# Redesigning a nanobody against a Bacillales group-specific protein

The surface this nanobody covered on its target, a group-specific protein from Bacillales, ran from the exposed side of a helix, along the following loop, to the next helical segment. Nothing was measured at the bench: all structures and outcomes here came from computational prediction.

Target sequence: MRFYIASSFRNMEHVHYTAAQLVLRGHTHTYDWTRHGKATTHAELAAIGEAEMEGVIRSDVFIMMMPAGKGSHIELGIALGTGKEVWIYSESEHVYEPEQSSTFYHLPEVKRFVGTIENLIESVSKYERVKIK

Starting nanobody: EVQLVESGGGLVQAGGSLRLSCAASGFTGDILATTWYRQAPGKEREWVAAILDDGTTGYADSVKGRFTISRDNSKNTVYLQMNSLKPEDTAVYYCNVQEIGSNGGTDQYWGQGTQVTVSS

The predicted pose of the binder on its target:
Amino acid sequence: MRFYIASSFRNMEHVHYTAAQLVLRGHTHTYDWTRHGKATTHAELAAIGEAEMEGVIRSDVFIMMMPAGKGSHIELGIALGTGKEVWIYSESEHVYEPEQSSTFYHLPEVKRFVGTIENLIESVSKYERVKIK
Amino acid sequence: EVQLVESGGGLVQAGGSLRLSCAASGFTGDILATTWYRQAPGKEREWVAAILDDGTTGYADSVKGRFTISRDNSKNTVYLQMNSLKPEDTAVYYCNVQEIGSNGGTDQYWGQGTQVTVSS
């Protein structure tokens, strides 16, 4: 399957590890935003935005790894609006407490995954096995 | 020009061994992973084994303990050592490379395939 991972820059090591483990299992990373330097011009920002949007649109599975920022939530909206398989990963249930949560996290089509990154990778891999015919 | 060339396939009796090679050339980006797939007649393509740029390896349950994937960086070649071969290992084996550019964009490349036939 093709996947896109959204997260904050401070979470980049977890994103890189997760992506590497999915690639090892034969999944395709649609776009790796972690390879960019920081954009310093409006043209650079626009080019990155286009690449990220296309990366989400080309994916089968969208994974948002908490903590995630404003850009990640825009990408979540694109994924929901284009009918992607949506996973939200967190280490704890805290992100789903009413004061901390977004209504969009609670949509029935969103897979809310709480646990370790290793458990996330295993669960995504089980999903891929179910789809293989 | 990007090229992936598989070799090492052939006919072997059950219990035998073969070593497949995937020689890669012409890549301008970084190679993230090299993966072996196989496809038996009338079946869907199956993931077999992969090796990442950091040397991490993974195997399908059906081949674990019998197959070993390795890389020779001096030859830019990935090998699949297949031991204790069974008739159900009969398939065309394909090499796949995932490449990533400095811009974050990714591409995939496939070799032409090499036939492995295991007779009883």

Numbering is sequential along each chain and follows no antibody scheme. At the start, the binder's CDR2 and framework rested against target Ala20, Leu24 and Arg25 on the helix. CDR3 followed the target loop from His27 to Asp32, and binder Asp30 in CDR1 formed a salt bridge with target Arg35. Each candidate was made from, and compared with, the best design so far, called the reference.

## 1. L52F/T57V

With L52F/T57V in CDR2, computed binding went down sharply. Binder Leu52 had rested against target Ala20 and Leu24, while Thr57 only grazed the latter. The candidate had no reliable pose. A rigid ring may have fitted the helix poorly, but the two swaps were not separated.

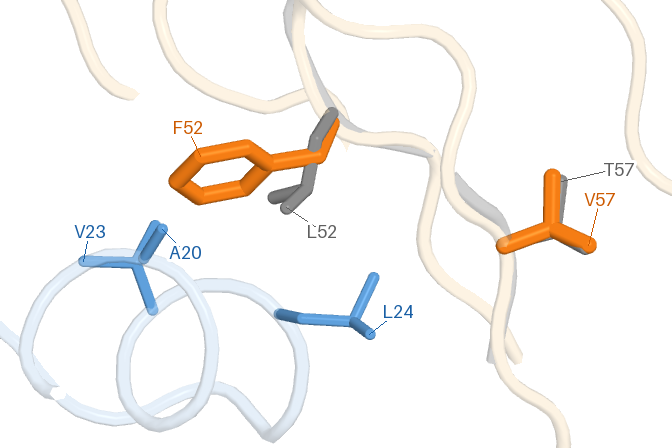
L52F/T57V overlaid on the earlier pose, with old side chains gray, new ones orange, and target Ala20, Val23 and Leu24 blue. The close-ups each come from a single predicted structure, whose polar contacts are dashed; the text follows the consensus of the predictions, so the two can differ.

## 2. T57L

T57L in CDR2 left computed binding about the same. Leucine only brushed target Leu24, as threonine had, so the added hydrophobic surface apparently went unused. Binder Gln98 picked up contact with target Thr28, but the starting design remained the reference.

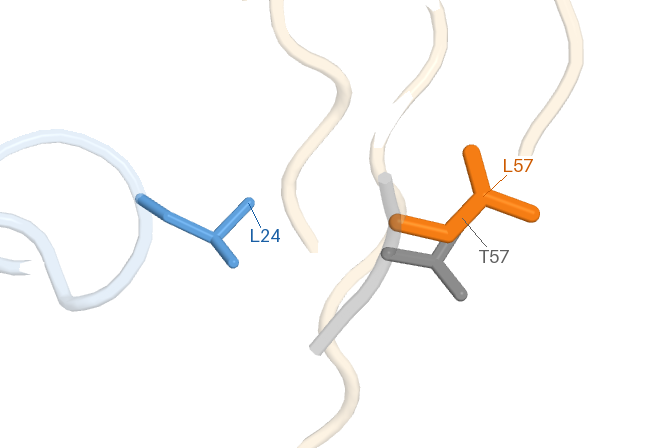
T57L beside target Leu24.

## 3. G104E

The CDR3 swap G104E made a far poorer predicted binder. Binder Gly104 had shared a backbone hydrogen bond with target Asp32, and the glutamate version could not be placed confidently. The loop may have needed glycine's flexibility, and a negative charge near an aspartate could have added repulsion.

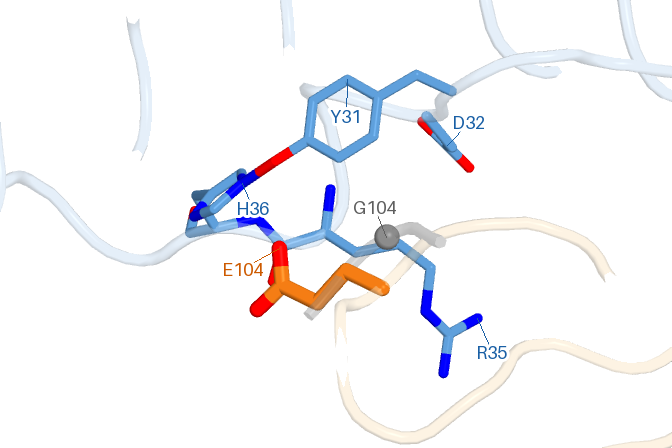
G104E overlaid on the earlier pose, near target Tyr31, Asp32 and Arg35.

## 4. G58W/Q98L

G58W/Q98L was expected to hurt badly. Binder Gly58 in CDR2 had skimmed target Leu24, while Gln98 in CDR3 lay against target Val23 and hydrogen-bonded to the backbone of target His27. No dependable pose remained. Leucine's side chain cannot make that bond, although tryptophan's bulk could equally have been responsible.

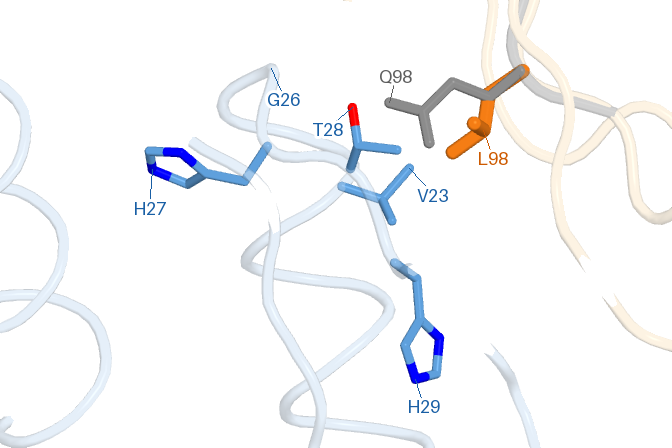
Q98L overlaid on the earlier pose, near target Val23, His27 and Thr28.

## 5. L52K

Computed binding went down with L52K in CDR2. Leucine's contacts with target Ala20 and Leu24 gave way to an uncertain placement. This single swap suggested that the nonpolar patch had little to offer a charged side chain.

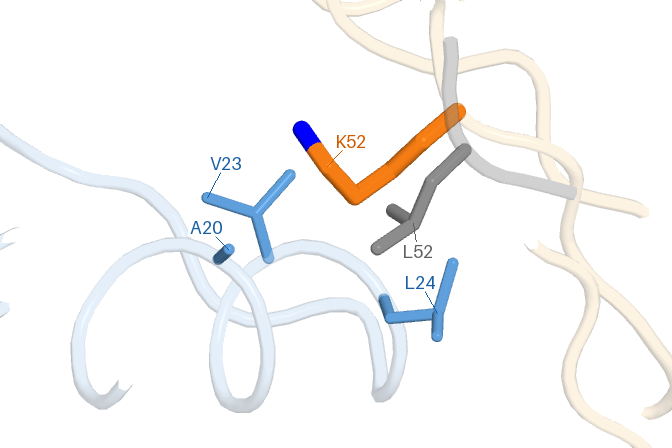
L52K beside target Ala20, Val23 and Leu24.

## 6. G58S/G104A

Combining CDR2 and CDR3 swaps in G58S/G104A gave a much poorer predicted binder. The first glycine had grazed target Leu24 and the second had bonded to the backbone of target Asp32; no trustworthy pose survived their replacement. Even a small side chain was apparently too much at one or both sites.

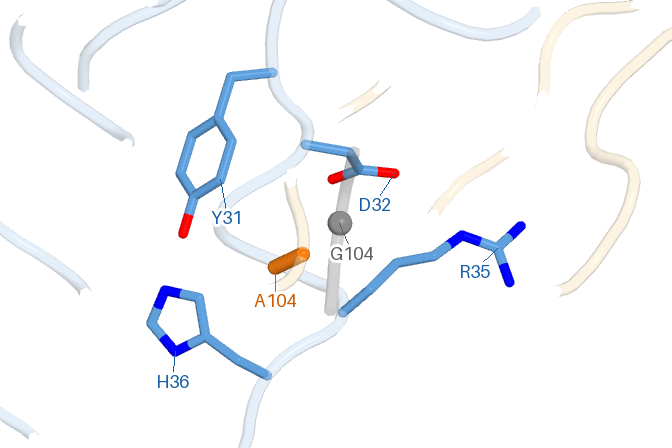
G104A beside target Tyr31, Asp32 and Arg35.

## 7. L52E

L52E in CDR2 sent computed binding steeply down. Where leucine had covered target Ala20 and Leu24, glutamate yielded no convincing arrangement. Both charges had now fared poorly here, plausibly because stripping water from a charged group is costly against a hydrophobic surface.

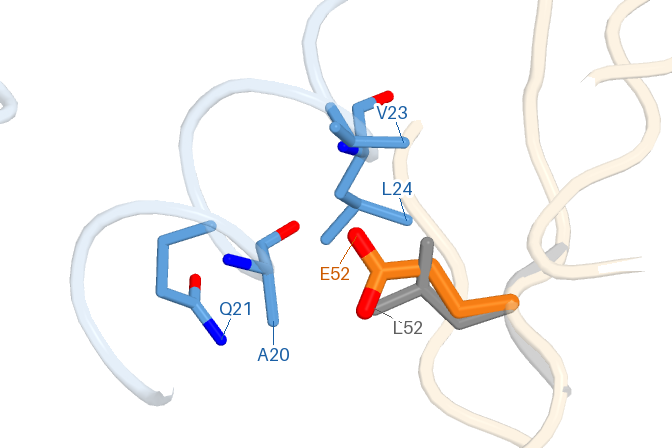
L52E overlaid on the earlier pose, near target Ala20, Val23 and Leu24.

## 8. S102R/G105P

The CDR3 pair S102R/G105P was expected to hurt. Binder Ser102 and Gly105 had only brushed target Arg35 and Tyr31, respectively, and the new pose was uncertain. Such light contacts explained little, though repulsion between arginines or proline's backbone restriction might have contributed.

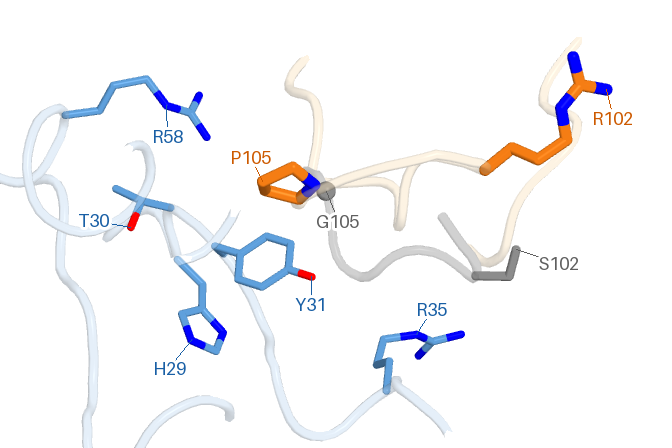
S102R/G105P overlaid on the earlier pose, near target Tyr31 and Arg35.

## 9. G58I/G101W

Computed binding fell a long way with G58I/G101W. Binder Gly58 in CDR2 had lightly touched target Leu24, as Gly101 in CDR3 had target Arg35. The candidate lacked a reliable pose. Every replacement of Gly58 had accompanied a large loss, hinting at limited room, but none was tested alone.

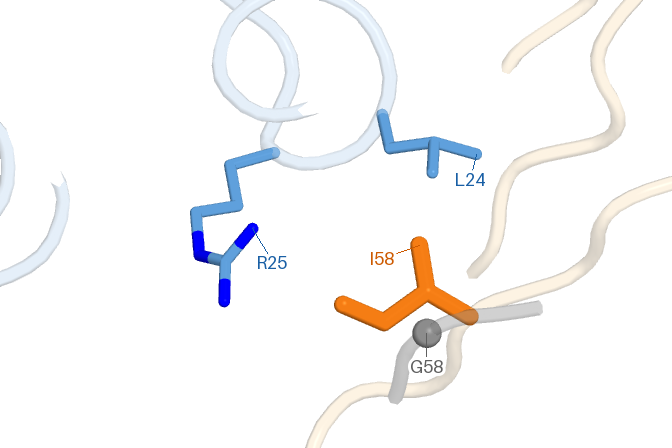
G58I beside target Leu24 and Arg25.

## 10. G105I

G105I in CDR3 produced a better predicted binder and became the reference. Glycine had scarcely reached target Tyr31, whereas isoleucine packed against it, probably giving the aromatic ring a useful nonpolar partner. Binder Gln98 also gained contact with target Thr28 and a hydrogen bond to the backbone of target His29.

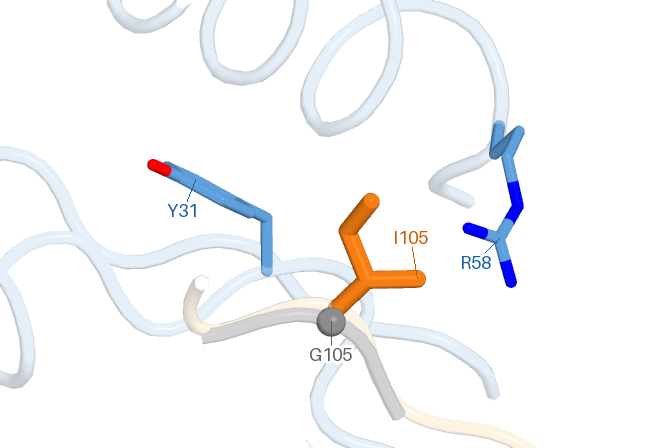
G105I beside target Tyr31 and Arg58.

## 11. Q98M

With Q98M in CDR3, computed binding went down. Glutamine had touched target Val23 and Thr28 while hydrogen-bonding to the target backbone at His27 and His29. Methionine gave no dependable pose. Since the two are similar in size, the missing amide was the likely cause.

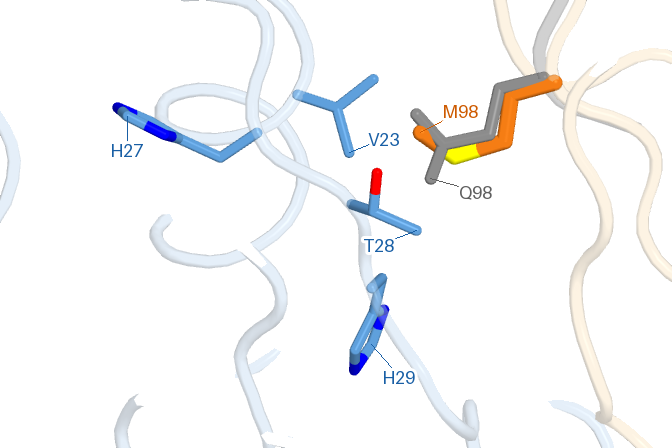
Q98M beside target Val23, His27, Thr28 and His29.

## 12. T56S/T106I

T56S/T106I was expected to help, and both swaps joined G105I in the reference. In CDR2, Ser56 settled against target Leu24, which threonine had only grazed. In CDR3, Thr106 had touched target His29 and hydrogen-bonded to its backbone. Ile106 instead lay along target His29, Thr30 and Tyr31, with its own backbone bonding to target Arg58 and the backbone of target Thr30.

Binder Ile105 also reached target Ala51, and framework Trp47 traded a hydrogen bond to the backbone of target Leu24 for packing against target Leu24 and Gly26. Broader packing plausibly explained the gain, but neither swap could be credited alone.

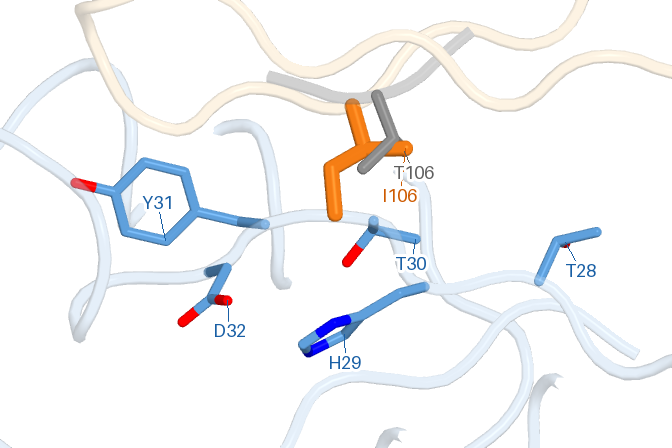
T106I beside target His29, Thr30 and Tyr31.

## 13. L52F/Q108E

A far poorer predicted binder came from L52F/Q108E. Binder Leu52 in CDR2 had covered target Ala20, Val23 and Leu24, while Gln108 in CDR3 touched and hydrogen-bonded to target Thr28. The candidate could not be placed reliably. Phenylalanine was again suspect, but so was the new charge.

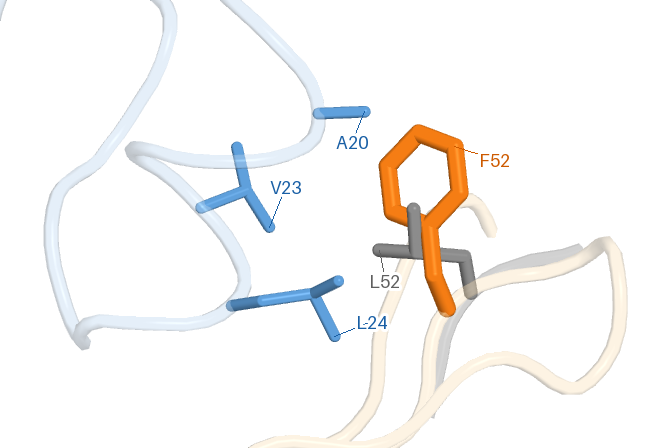
L52F beside target Ala20, Val23 and Leu24.

## 14. L52K/I106K

L52K/I106K drove computed binding far down. The binder's leucine had packed against the target helix, and its isoleucine against target His29 through Tyr31. With lysine at both sites, no credible pose emerged. L52K had already hurt alone, so the share due to I106K was unclear.

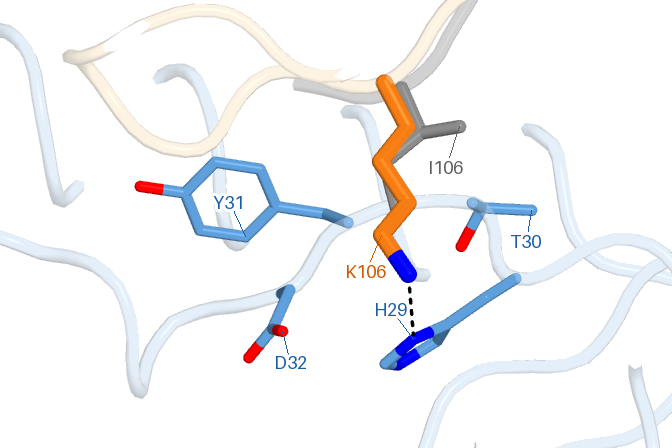
I106K beside target His29, Thr30 and Tyr31.

## 15. L32Y/G101F

Computed binding went up with L32Y/G101F, and both swaps entered the reference. Binder Leu32 in CDR1 had only brushed target Arg35. Tyrosine packed against target Val23 and His29 and hydrogen-bonded to the histidine, a role suited to a ring with a polar tip. Neither glycine nor phenylalanine at CDR3 position 101 held a steady target contact. The contacts therefore pointed toward the tyrosine, though it was not tested alone.

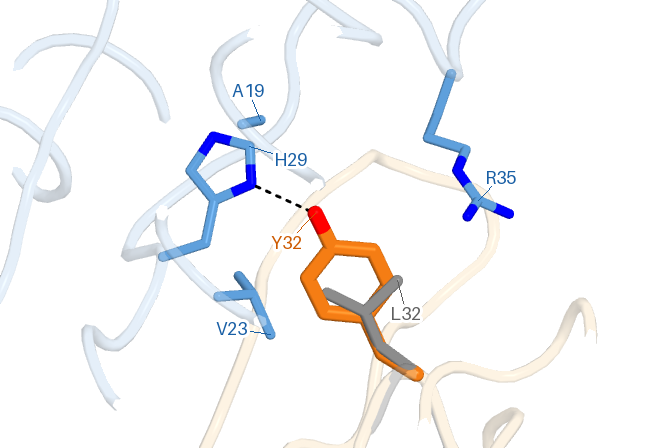
L32Y beside target Val23, His29 and Arg35.

## 16. L52W/N103L

L52W/N103L was expected to hurt severely. Binder Leu52 had sat on target Ala20, Val23 and Leu24, and the backbone of Asn103 in CDR3 had hydrogen-bonded to target Tyr31. The new placement was unreliable. Tryptophan may have crowded the helix, or the new leucine may have reshaped CDR3.

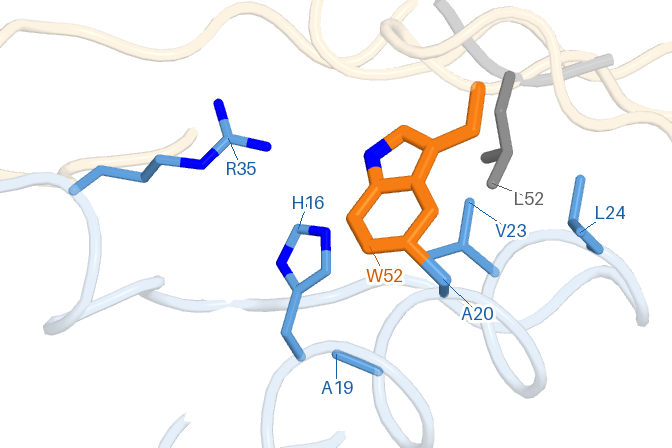
L52W beside target Ala20, Val23 and Leu24.

## 17. Y32H/I105V

The Y32H/I105V candidate was a poorer predicted binder. In CDR1, histidine merely grazed target Val23 and lost tyrosine's contacts with target His29. In CDR3, valine kept target Tyr31 but no longer reached target Ala51. Both smaller side chains seemed to lack reach, though their effects were not separated.

Elsewhere, binder Ile106 lost its backbone bond to target Thr30, and binder Asp107 its salt bridge to target Arg58. New contacts from binder Asp30 to target Arg35 and binder Ile100 to target Asp32 apparently did not compensate.

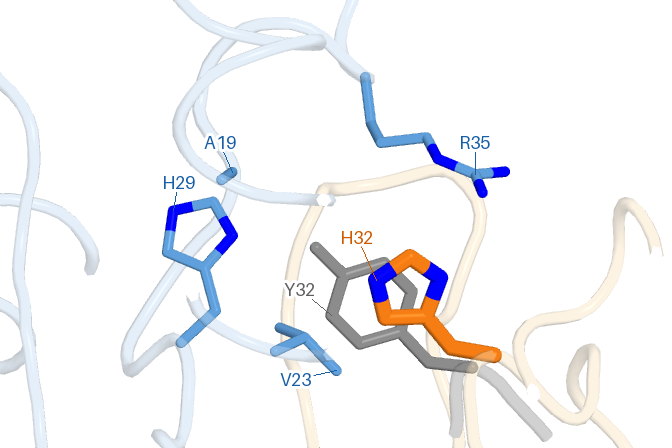
Y32H beside target Val23, His29 and Arg35.

## 18. I106Q

After I106Q in CDR3, computed binding dropped sharply. Isoleucine had spanned target His29 through Tyr31; glutamine touched target Tyr31 and Asp32 and hydrogen-bonded to the latter's backbone. The pose shifted, moving binder Tyr32 off target Val23 and His29 and onto target Arg35. CDR3 gained other hydrogen bonds, but these apparently could not replace the packing and backbone pairing seen with isoleucine.

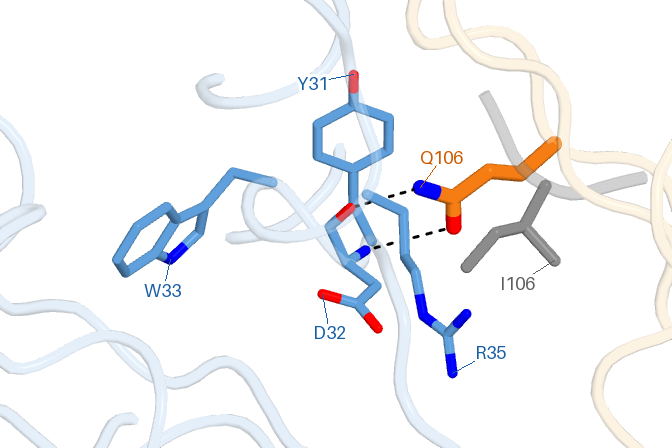
I106Q, with the old binder overlaid on the new pose, near target Tyr31, Asp32 and Arg35.

## What this target wants from a binder

The best design was candidate 15, carrying L32Y/T56S/G101F/G105I/T106I. It was a far better predicted binder than the start, with a moderately confident modelled interface.

Final nanobody: EVQLVESGGGLVQAGGSLRLSCAASGFTGDIYATTWYRQAPGKEREWVAAILDDGSTGYADSVKGRFTISRDNSKNTVYLQMNSLKPEDTAVYYCNVQEIFSNGIIDQYWGQGTQVTVSS

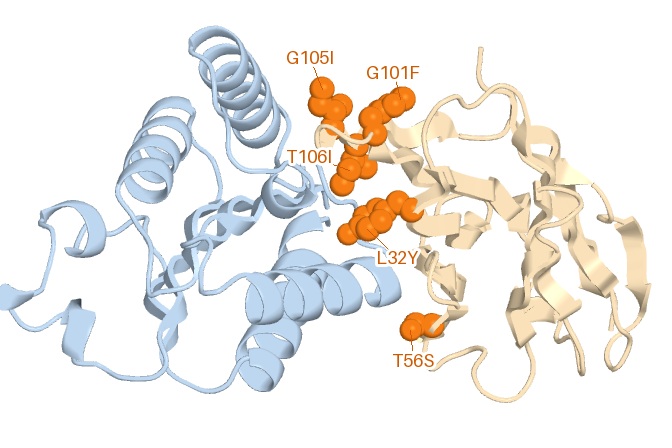
The whole final complex, with the target pale blue, the binder pale orange, and side chains that differ from the start as orange spheres.

On the target helix, the predictions favored a medium-sized aliphatic side chain, leucine, at binder position 52, with binder Trp47, Ala50 and Ser56 also gathered around target Leu24. They preferred designs with tyrosine at binder position 32, bridging helix and loop.

Along the target loop, they favored an amide at binder position 98 to bond to the backbone, glycine at 104, and hydrophobic isoleucines at 105 and 106 around target Tyr31. Binder Asp107 added a salt bridge to target Arg58.

The predictions argued against charge at binder position 52, losing the amide at 98, glutamate at 104 and a long polar side chain at 106. Aromatics at 52 and replacements for Gly58 also looked unfavorable, though that evidence came only from paired swaps.